Scientist: The binder is an antibody Fv covering a charged patch of helices and loops on an HTH cro/C1-type domain-containing protein.

Target: MKTKHYLQRYIAQKVKYLRKKQNMSQEELSERADLGLKYINQLENQNVNLTIHSLEKVISALELTPEEFFNFDSLEASSDPTDSLSLKRVNMKIKQLPVGKREKILTIFEDLLDSL

Starting Fv, numbered sequentially along each chain: VH: DVQLQESGPSLVKPSQTLSLTCSVTGDSIKNSEASWIRKFPGNRLEYMGYVDSEGDIYYNPSLKSRISITRDTSKNQYYLDLNSVTTEDTATYYCANGLDAYWGQGTLVTVSA VL: DIVLTQSPATLSVTPGNSVSLSCRASQSISDYLHWYQQKSHESPRLLIKYATRLESGIPSRFSGSGSGTDFTLSINSVETEDFGMYFCQQRLRGTATFGGGTKLEIK

Modelled complex:
């Protein structure tokens, strides 16, 4: 496996997933993002040197914030009860707690991790 | 730049199949999208269907029972077949790409006995 | 199906005056509305995409506005080459539809 482009591959897969979820073609997303018509095709095939500026245009064209873009699929992928827990699923469960319980749980986790 | 050119018969008899070709130059259709659109006498436009960049095909529901759209990436061509035509299918037929930014010149097809 | 209603059907204008053409959608289409010009014996020409974005190469006297259901194409100081048919098109995932057109003609 090449070590290059883990993030590029992740972004390509995420854009494809989100685009198809919204029933957009590659050219539709490219044009909505105000990029060249082939841009999303090249992005999804990992044939483009992606810039932060271009990624922000794509995320905006998907009607997401950057936070939503990077977090959204991990939550959905982790909803299967047969999946092993991930850091993101644990974090989501903690965020759903009342503030007092959340703070207590986080303190316990930090103490446990510091003792290892 | 990208150019599209429609070709096919200018006269078709009722009940026959209308078959048109869209030839594309200046870009590969392999990773492109294209539409078929027709203009009736009286200046009404009707979107007939399209092929997306992944090769999936979408039809106007009103035509779905008798329309077929295909492509051949080795020839860089799109095809339109419209079955069981009537005189009401008389129109100028266009292909377009770039999300309908670039249109061919159009070809007039008359359906008459 | 989404129906686009264009008005007026015909608009007569003296060159140099400004005009506005209306397109109304039967349901909200956000900003997925595009404007085309078609002159006699020519293919349609894209003017405005996504309600307000001027296509490259189109003169700045053309502008678009609106969102949701009500859209307007404006031509500031009409020139003689502007006469012809104008169509709106919605393209909201899947098949597209066109309005019935507005004919812009010389007074």
């Amino acid at each position: 496996m090449k070590t290059k482009h883990y993030l590029q591959r992740y972004i390509a897969q995420k854009v494809k997933y989100l685009r198809k979820k919204q029933n957009m073609s590659q050219e539709e997303l490219s044009e909505r993002a105000d990029l060249g018509l082939k841009y999303i095709n090249q992005l999804e095939n990992q044939n483009v040197n992606l810039t932060i500026h271009s990624l922000e245009k794509v995320i905006s064209a998907l009607e997401l914030t950057p936070e939503e873009f990077f977090n959204f699929d991990s939550l959905e992928a982790s909803s299967d009860p047969t999946d092993s827990l991930s850091l993101k699923r644990v974090n989501m469960k903690i965020k759903q707690l009342p503030v007092g319980k959340r703070e207590k749980i986080l303190t316990i986790f930090e103490d446990l991790l510091d003792s290892l | 730049d990208v150019q599209l050119q429609e070709s096919g018969p200018s006269l078709v008899k009722p009940s026959q199949t209308l078959s048109l070709t869209c030839s594309v130059t200046g870009d590969s259709i392999k990773n492109s999208e294209a539409s078929w659109i027709r203009k009736f006498p009286g200046n009404r436009l009707e979107y007939m269907g399209y092929v997306d960049s992944e090769g999936d095909i979408y039809y106007n529901p009103s035509l779905k029972s008798r329309i077929s759209i295909t492509r051949d990436t080795s020839k860089n061509q799109y095809y339109l077949d419209l079955n069981s035509v009537t005189t009401e299918d008389t129109a100028t037929y266009y292909c377009a790409n770039g999300l309908d930014a670039y249109w061919g010149q159009g070809t007039l097809v008359t359906v008459s006995a | 199906d989404i129906v686009l209603t264009q008005s007026p059907a015909t608009l007569s204008v003296t060159p140099g005056n400004s005009v506005s053409l209306s397109c109304r959608a039967s349901q909200s289409i956000s900003d997925y509305l595009h404007w085309y010009q078609q002159k006699s014996h020519e293919s349609p020409r894209l003017l405005i995409k996504y309600a307000t974005r001027l296509e490259s190469g189109i003169p700045s006297r053309f502008s678009g506005s609106g969102s949701g259901t009500d859209f307007t194409l404006s031509i500031n100081s009409v020139e003689t080459e502007d006469f012809g048919m104008y169509f709106c098109q919605q393209r909201l995932r899947g098949t597209a539809t066109f309005g019935g057109g507005t004919k812009l003609e010389i007074k």

Colleague: The heavy chain meets the target around Gln26, Glu27 and Lys38, and the light chain around Glu31 and Arg32. All structures and binding effects here are computed, not measured.

Scientist: Does heavy-chain Leu99Gly with light-chain Arg93Ser give the target a stronger partner?

Colleague: No, a far weaker one is predicted. Heavy-chain Leu99, in CDR-H3, rests against the target's Glu27, Glu28, Glu31 and Leu37, while light-chain Arg93, in CDR-L3, touches its Asn23. The variant has no reliable pose, but glycine plausibly leaves a hollow.

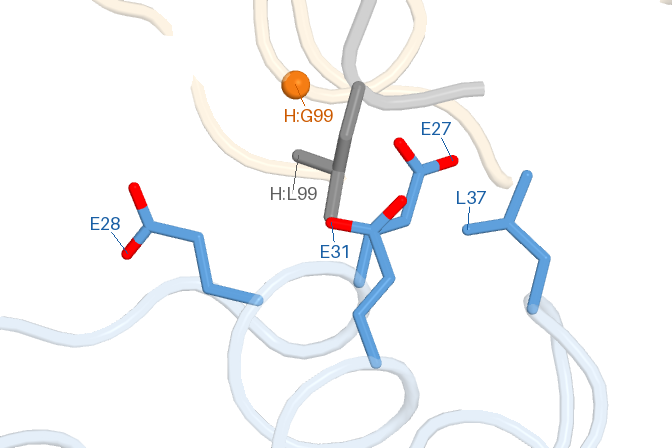
Heavy-chain Leu99Gly by target Glu27, Glu28, Glu31 and Leu37, with the old side chain gray, the new orange and target residues blue. Throughout, dashed lines are the polar contacts of just the one model drawn; a bond that most other predictions lack is treated as absent in the text.

Scientist: Does heavy-chain Leu99Gly with light-chain Arg93Gly improve binding?

Colleague: No, predicted binding is far worse, again without a dependable pose. The same two side chains go, so their effects cannot be separated.

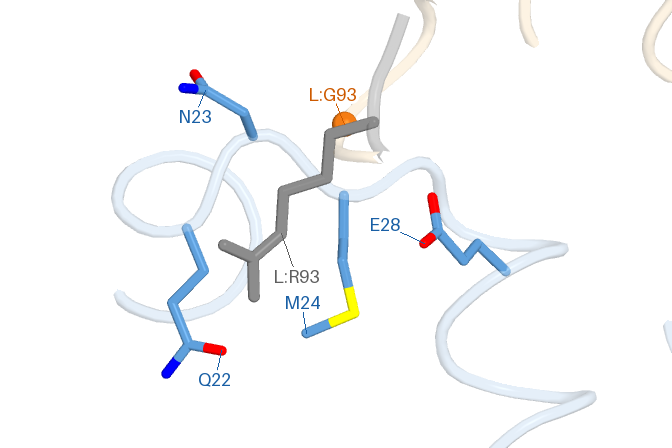
Light-chain Arg93Gly by target Gln22, Asn23, Met24 and Glu28.

Scientist: Is heavy-chain Glu54Tyr with Leu99Ile an improvement or a regression?

Colleague: Neither; it is predicted to perform on par. In CDR-H2, tyrosine trades salt bridges to the target's Arg19 and Lys20 for packing on Lys16 and Gln26 and hydrogen bonds to Gln26 and Glu44. Isoleucine still covers the target's Glu28 and Glu31, perhaps preserving enough of leucine's role.

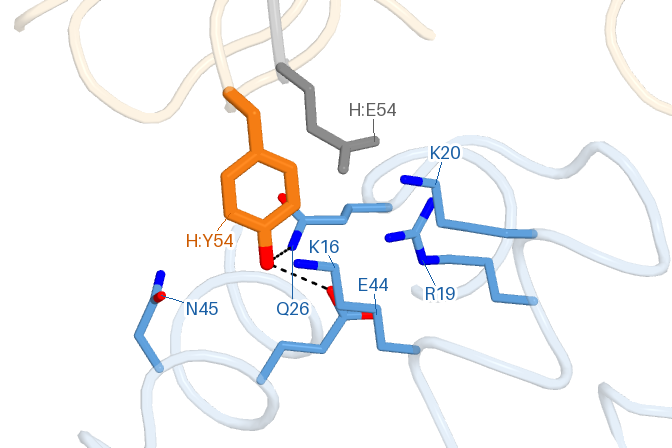
Heavy-chain Glu54Tyr by target Lys16, Arg19, Lys20, Gln26 and Glu44.

Scientist: Does heavy-chain Glu33Arg with Leu99Phe tend to improve or spoil binding?

Colleague: It is predicted to spoil it badly. Heavy-chain Glu33, in CDR-H1, hydrogen-bonds to the target's Ser25 and Glu27, despite sharing the latter's charge. Both replacements are bulkier and might crowd the site, though no trustworthy pose shows this.

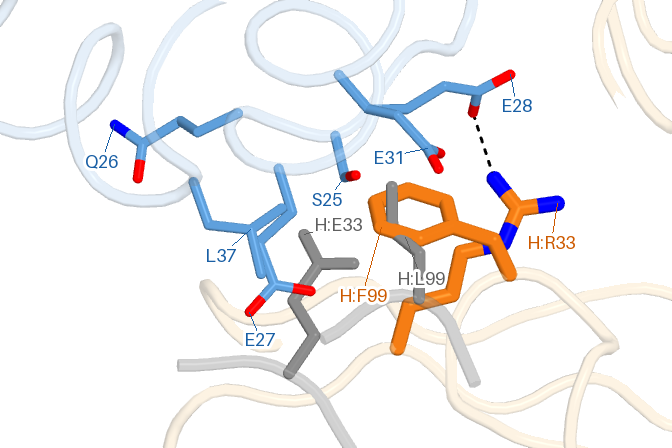
Heavy-chain Leu99Phe and Glu33Arg by target Ser25, Glu27, Glu28, Glu31 and Leu37.

Scientist: Where does heavy-chain Glu54Thr with light-chain Arg91His stand?

Colleague: Behind the starting design, by prediction. Threonine offers neither glutamate's charge nor tyrosine's broad surface, which may matter. Light-chain Arg91, in CDR-L3, only grazes the target's Glu31 beforehand. With the new pose uncertain, either change could be responsible.

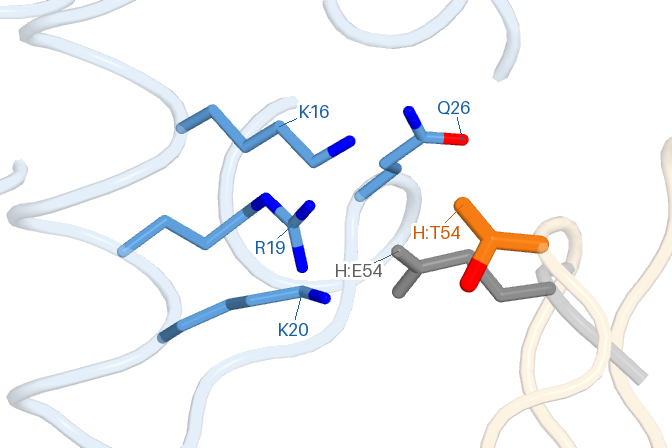
Heavy-chain Glu54Thr by target Lys16, Arg19, Lys20 and Gln26.

Scientist: Does heavy-chain Glu33His with Leu99Gly make a stronger partner?

Colleague: No, a much weaker one is expected. No convincing pose emerges, but the variant replaces both the glutamate bonded to the target's Ser25 and the leucine that fills the space beside its Glu27.

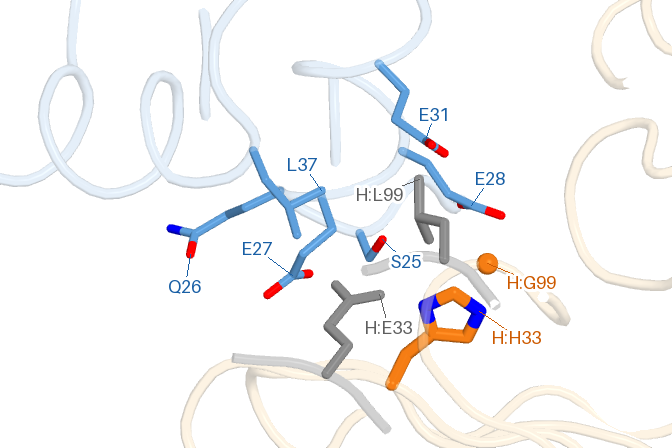
Heavy-chain Glu33His and Leu99Gly by target Ser25, Glu27, Glu28, Glu31 and Leu37.

Scientist: Does heavy-chain Glu33His with Ser53Pro improve binding?

Colleague: No, modelled binding is worse. Proline cannot make the hydrogen bond from heavy-chain Ser53, in CDR-H2, to the target's Gln26, and histidine may fit poorly by its Ser25. The pose is too uncertain to say which matters.

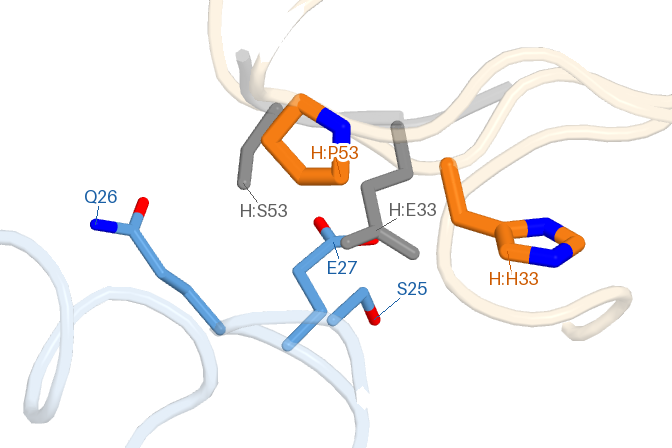
Heavy-chain Glu33His and Ser53Pro by target Ser25, Gln26 and Glu27.

Scientist: Is heavy-chain Asn31Asp with light-chain Leu92Phe an improvement or a regression?

Colleague: A predicted improvement, and it becomes the current lead. In CDR-H1, asparagine lies against the target's Asn41, whereas aspartate packs on its Lys38 and forms a salt bridge there. That charge pairing is a plausible cause, though untested alone. Light-chain position 92, in CDR-L3, makes no lasting contact with either side chain.

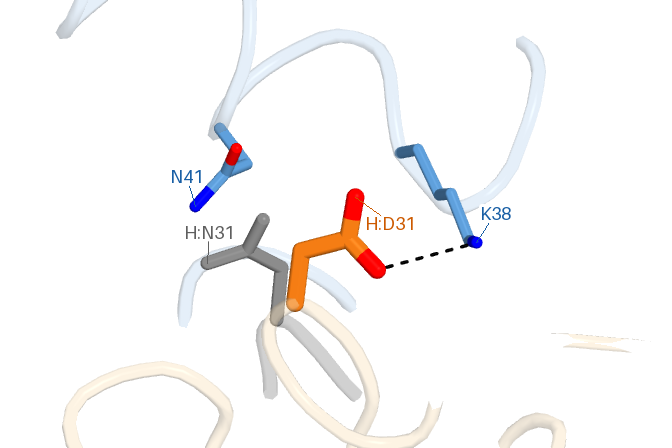
Heavy-chain Asn31Asp by target Lys38 and Asn41.

Scientist: Does heavy-chain Ser32Tyr with light-chain Arg93Gly improve or spoil binding?

Colleague: It spoils predicted binding severely. In CDR-H1, serine only brushes the target's Glu27 and Lys38. Tyrosine packs on Lys38 and heavy-chain Asp31 loses its salt bridge, so the ring may displace a better partner. Light-chain Gly93 also gives up a faint contact with the target's Asn23.

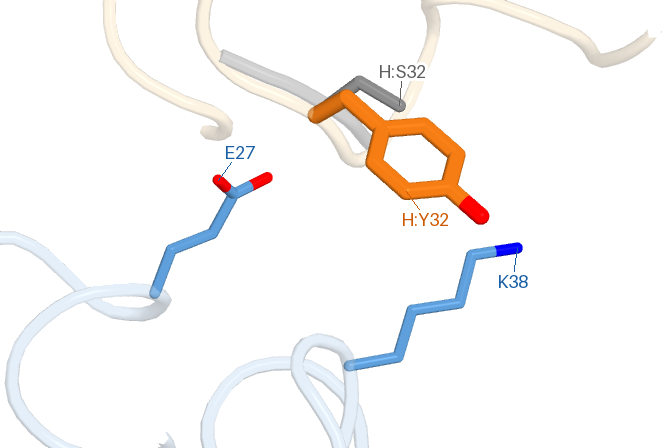
Heavy-chain Ser32Tyr by target Glu27 and Lys38, with the old binder laid onto the new pose.

Scientist: Where does heavy-chain Ser53Pro with Ile57Thr stand against the current lead?

Colleague: Ahead in the prediction, so both changes are kept. Proline gives up the hydrogen bond to the target's Gln26, and position 57, also in CDR-H2, has no stable contact before or after. Heavy-chain Asp31 gains packing on the target's Asn41 and light-chain Tyr32 on its Glu28, while heavy-chain Glu54 loses its bridge to Arg19. These contacts do not clearly explain the gain; proline may stiffen the loop.

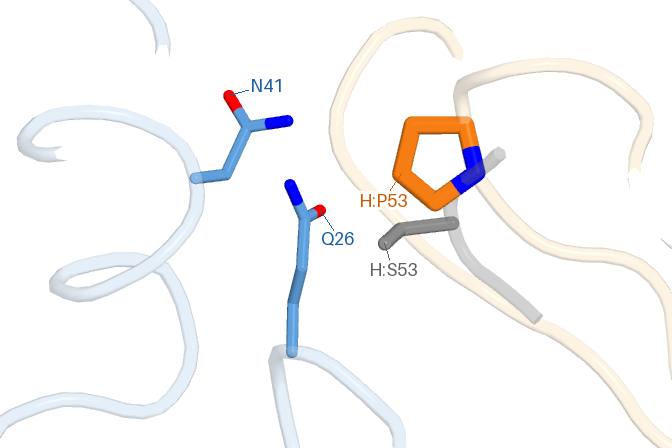
Heavy-chain Ser53Pro by target Gln26 and Asn41.

Scientist: Does heavy-chain Leu99Gly with light-chain Tyr32Arg make a stronger partner?

Colleague: No, a far weaker one is computed. Glycine replaces leucine's packing with just a backbone hydrogen bond to the target's Glu27. In CDR-L1, arginine bridges to the target's Glu28, but puts positive charge beside its Arg32, where tyrosine packs and hydrogen-bonds. Both changes may hurt.

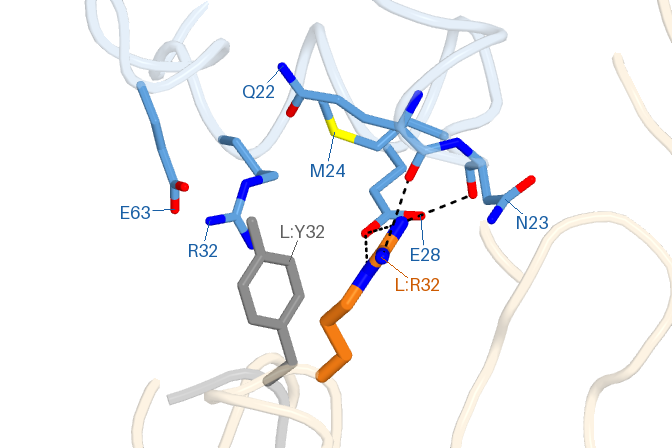
Light-chain Tyr32Arg by target Gln22, Asn23, Glu28 and Arg32.

Scientist: Does heavy-chain Glu33Ser with Leu99Gly improve binding?

Colleague: No, it is predicted to be much worse. Serine hydrogen-bonds to the target's Glu27 without repelling it, but loses the bond to Ser25, and glycine scarcely reaches the target. Every Leu99Gly variant so far fares badly whatever accompanies it, which points to the missing packing.

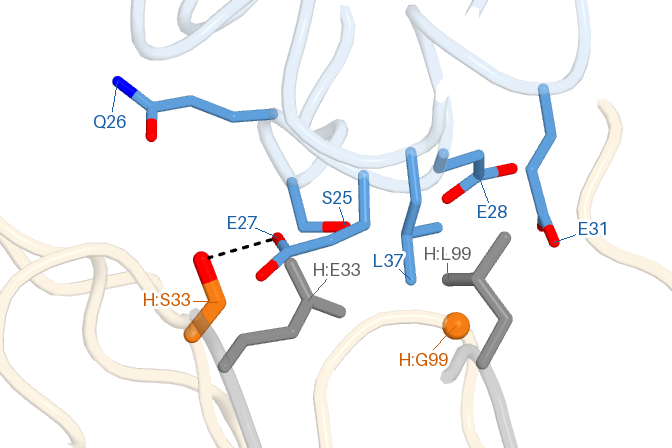
Heavy-chain Glu33Ser and Leu99Gly by target Ser25, Glu27, Glu28, Glu31 and Leu37.

Scientist: Is heavy-chain Tyr58Asn with Gly98Ser an improvement or a regression?

Colleague: An improvement in the prediction, making it the current lead. Asparagine, in CDR-H2, just reaches the target's Asn23, and serine, in CDR-H3, skims its Glu27 and Leu37 as glycine does. The effect may be indirect. Heavy-chain Ser32 gains a hydrogen bond to the target's Lys38, and the backbones of light-chain Arg91 and Phe92 bond to its Arg32, although each of those target residues loses a salt bridge.

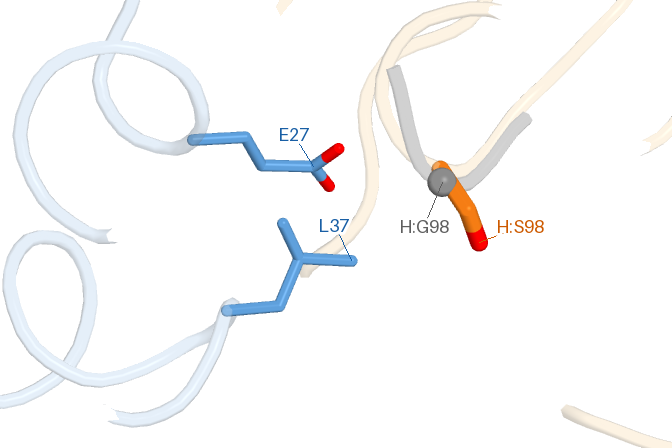
Heavy-chain Gly98Ser by target Glu27 and Leu37.

Scientist: Does heavy-chain Glu33Gly with Ala101Arg improve or spoil binding?

Colleague: It seems to do neither in the model, so the current lead stays. Glycine keeps the backbone hydrogen bond to the target's Glu27 and removes the like-charge pairing, but loses the bond to Ser25. Arginine, in CDR-H3, bridges to the target's Glu31, which alanine does not reach. Gains and losses may cancel.

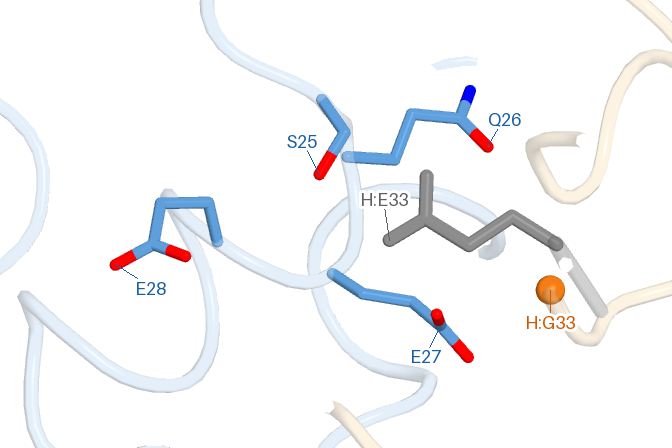
Heavy-chain Glu33Gly by target Ser25, Gln26, Glu27 and Glu28.

Scientist: Where does heavy-chain Asp31His with Ser98Trp stand?

Colleague: Behind the current lead, as predicted. Histidine exchanges the salt bridge to the target's Lys38 for a hydrogen bond to its Asn41. Tryptophan adds packing on the target's Leu37, but heavy-chain Glu54 loses a bridge to Lys16. The extra packing probably cannot repay the lost charge pairs.

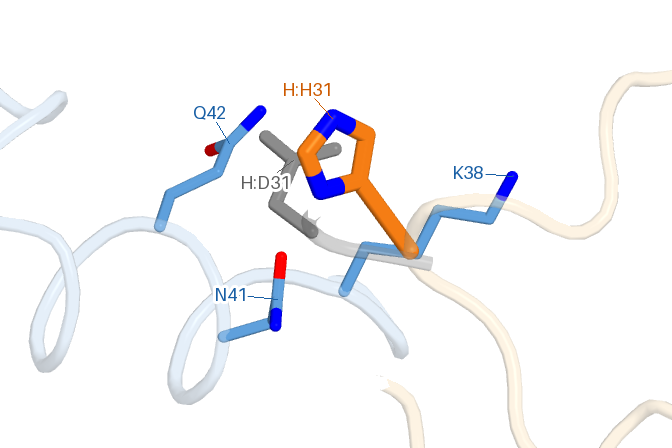
Heavy-chain Asp31His by target Lys38, Asn41 and Gln42.

Scientist: Does light-chain Tyr50Lys with Arg91Lys make a stronger partner?

Colleague: No, an equivalent one is predicted. In CDR-L2, lysine gives up tyrosine's hydrogen bond to the target's Glu28 and its packing on Glu31 and Arg32. Light-chain Lys91 keeps the backbone bond to the target's Arg32 but loses the bridge to Glu28. A new bridge from light-chain Arg53 to the target's Asp34 may partly compensate.

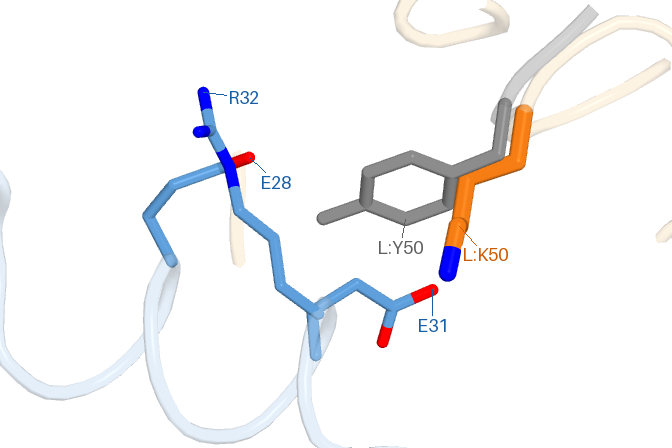
Light-chain Tyr50Lys by target Glu28, Glu31 and Arg32.

Scientist: Which design is best overall?

Colleague: The one carrying heavy-chain Asn31Asp, Ser53Pro, Ile57Thr, Tyr58Asn and Gly98Ser with light-chain Leu92Phe. It is predicted to bind far better than the start, with moderate confidence in its interface.

Final Fv: VH: DVQLQESGPSLVKPSQTLSLTCSVTGDSIKDSEASWIRKFPGNRLEYMGYVDPEGDTNYNPSLKSRISITRDTSKNQYYLDLNSVTTEDTATYYCANSLDAYWGQGTLVTVSA VL: DIVLTQSPATLSVTPGNSVSLSCRASQSISDYLHWYQQKSHESPRLLIKYATRLESGIPSRFSGSGSGTDFTLSINSVETEDFGMYFCQQRFRGTATFGGGTKLEIK

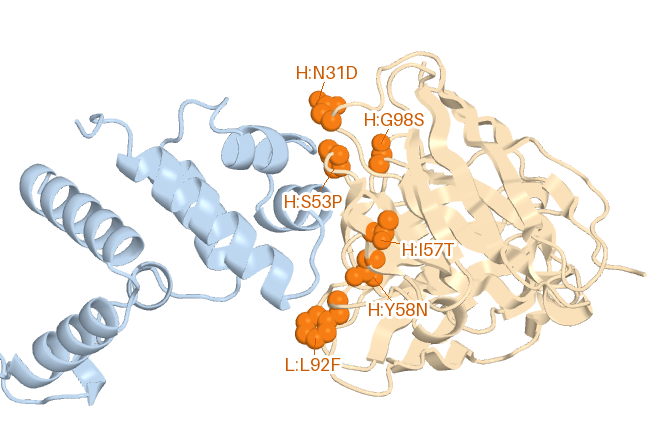
The final complex, with the target pale blue, the binder pale orange and side chains that differ from the start as orange spheres.

Scientist: What does this target want from a binder?

Colleague: The predictions favor a branched hydrophobic side chain at heavy-chain 99, against the target's Glu27, Glu28, Glu31 and Leu37. They favor acids facing its lysines: heavy-chain Asp31 at Lys38, with a small Ser32 alongside, Glu54 at Lys16 and Asp56 at Lys20. In the light chain, Tyr32 and Tyr50 pack on the target's Arg32, while Lys49, Arg91 and Arg93 pair with its Glu31, Glu28 and Glu63, though positions 50 and 91 tolerate lysine together.

The clearest thing to avoid is glycine at heavy-chain 99. Bulky residues at heavy-chain 32 and 33, removing the acid at heavy-chain 31 and shortening light-chain Arg93 also look unfavorable. Since every change comes paired with another, each of these preferences is an inference.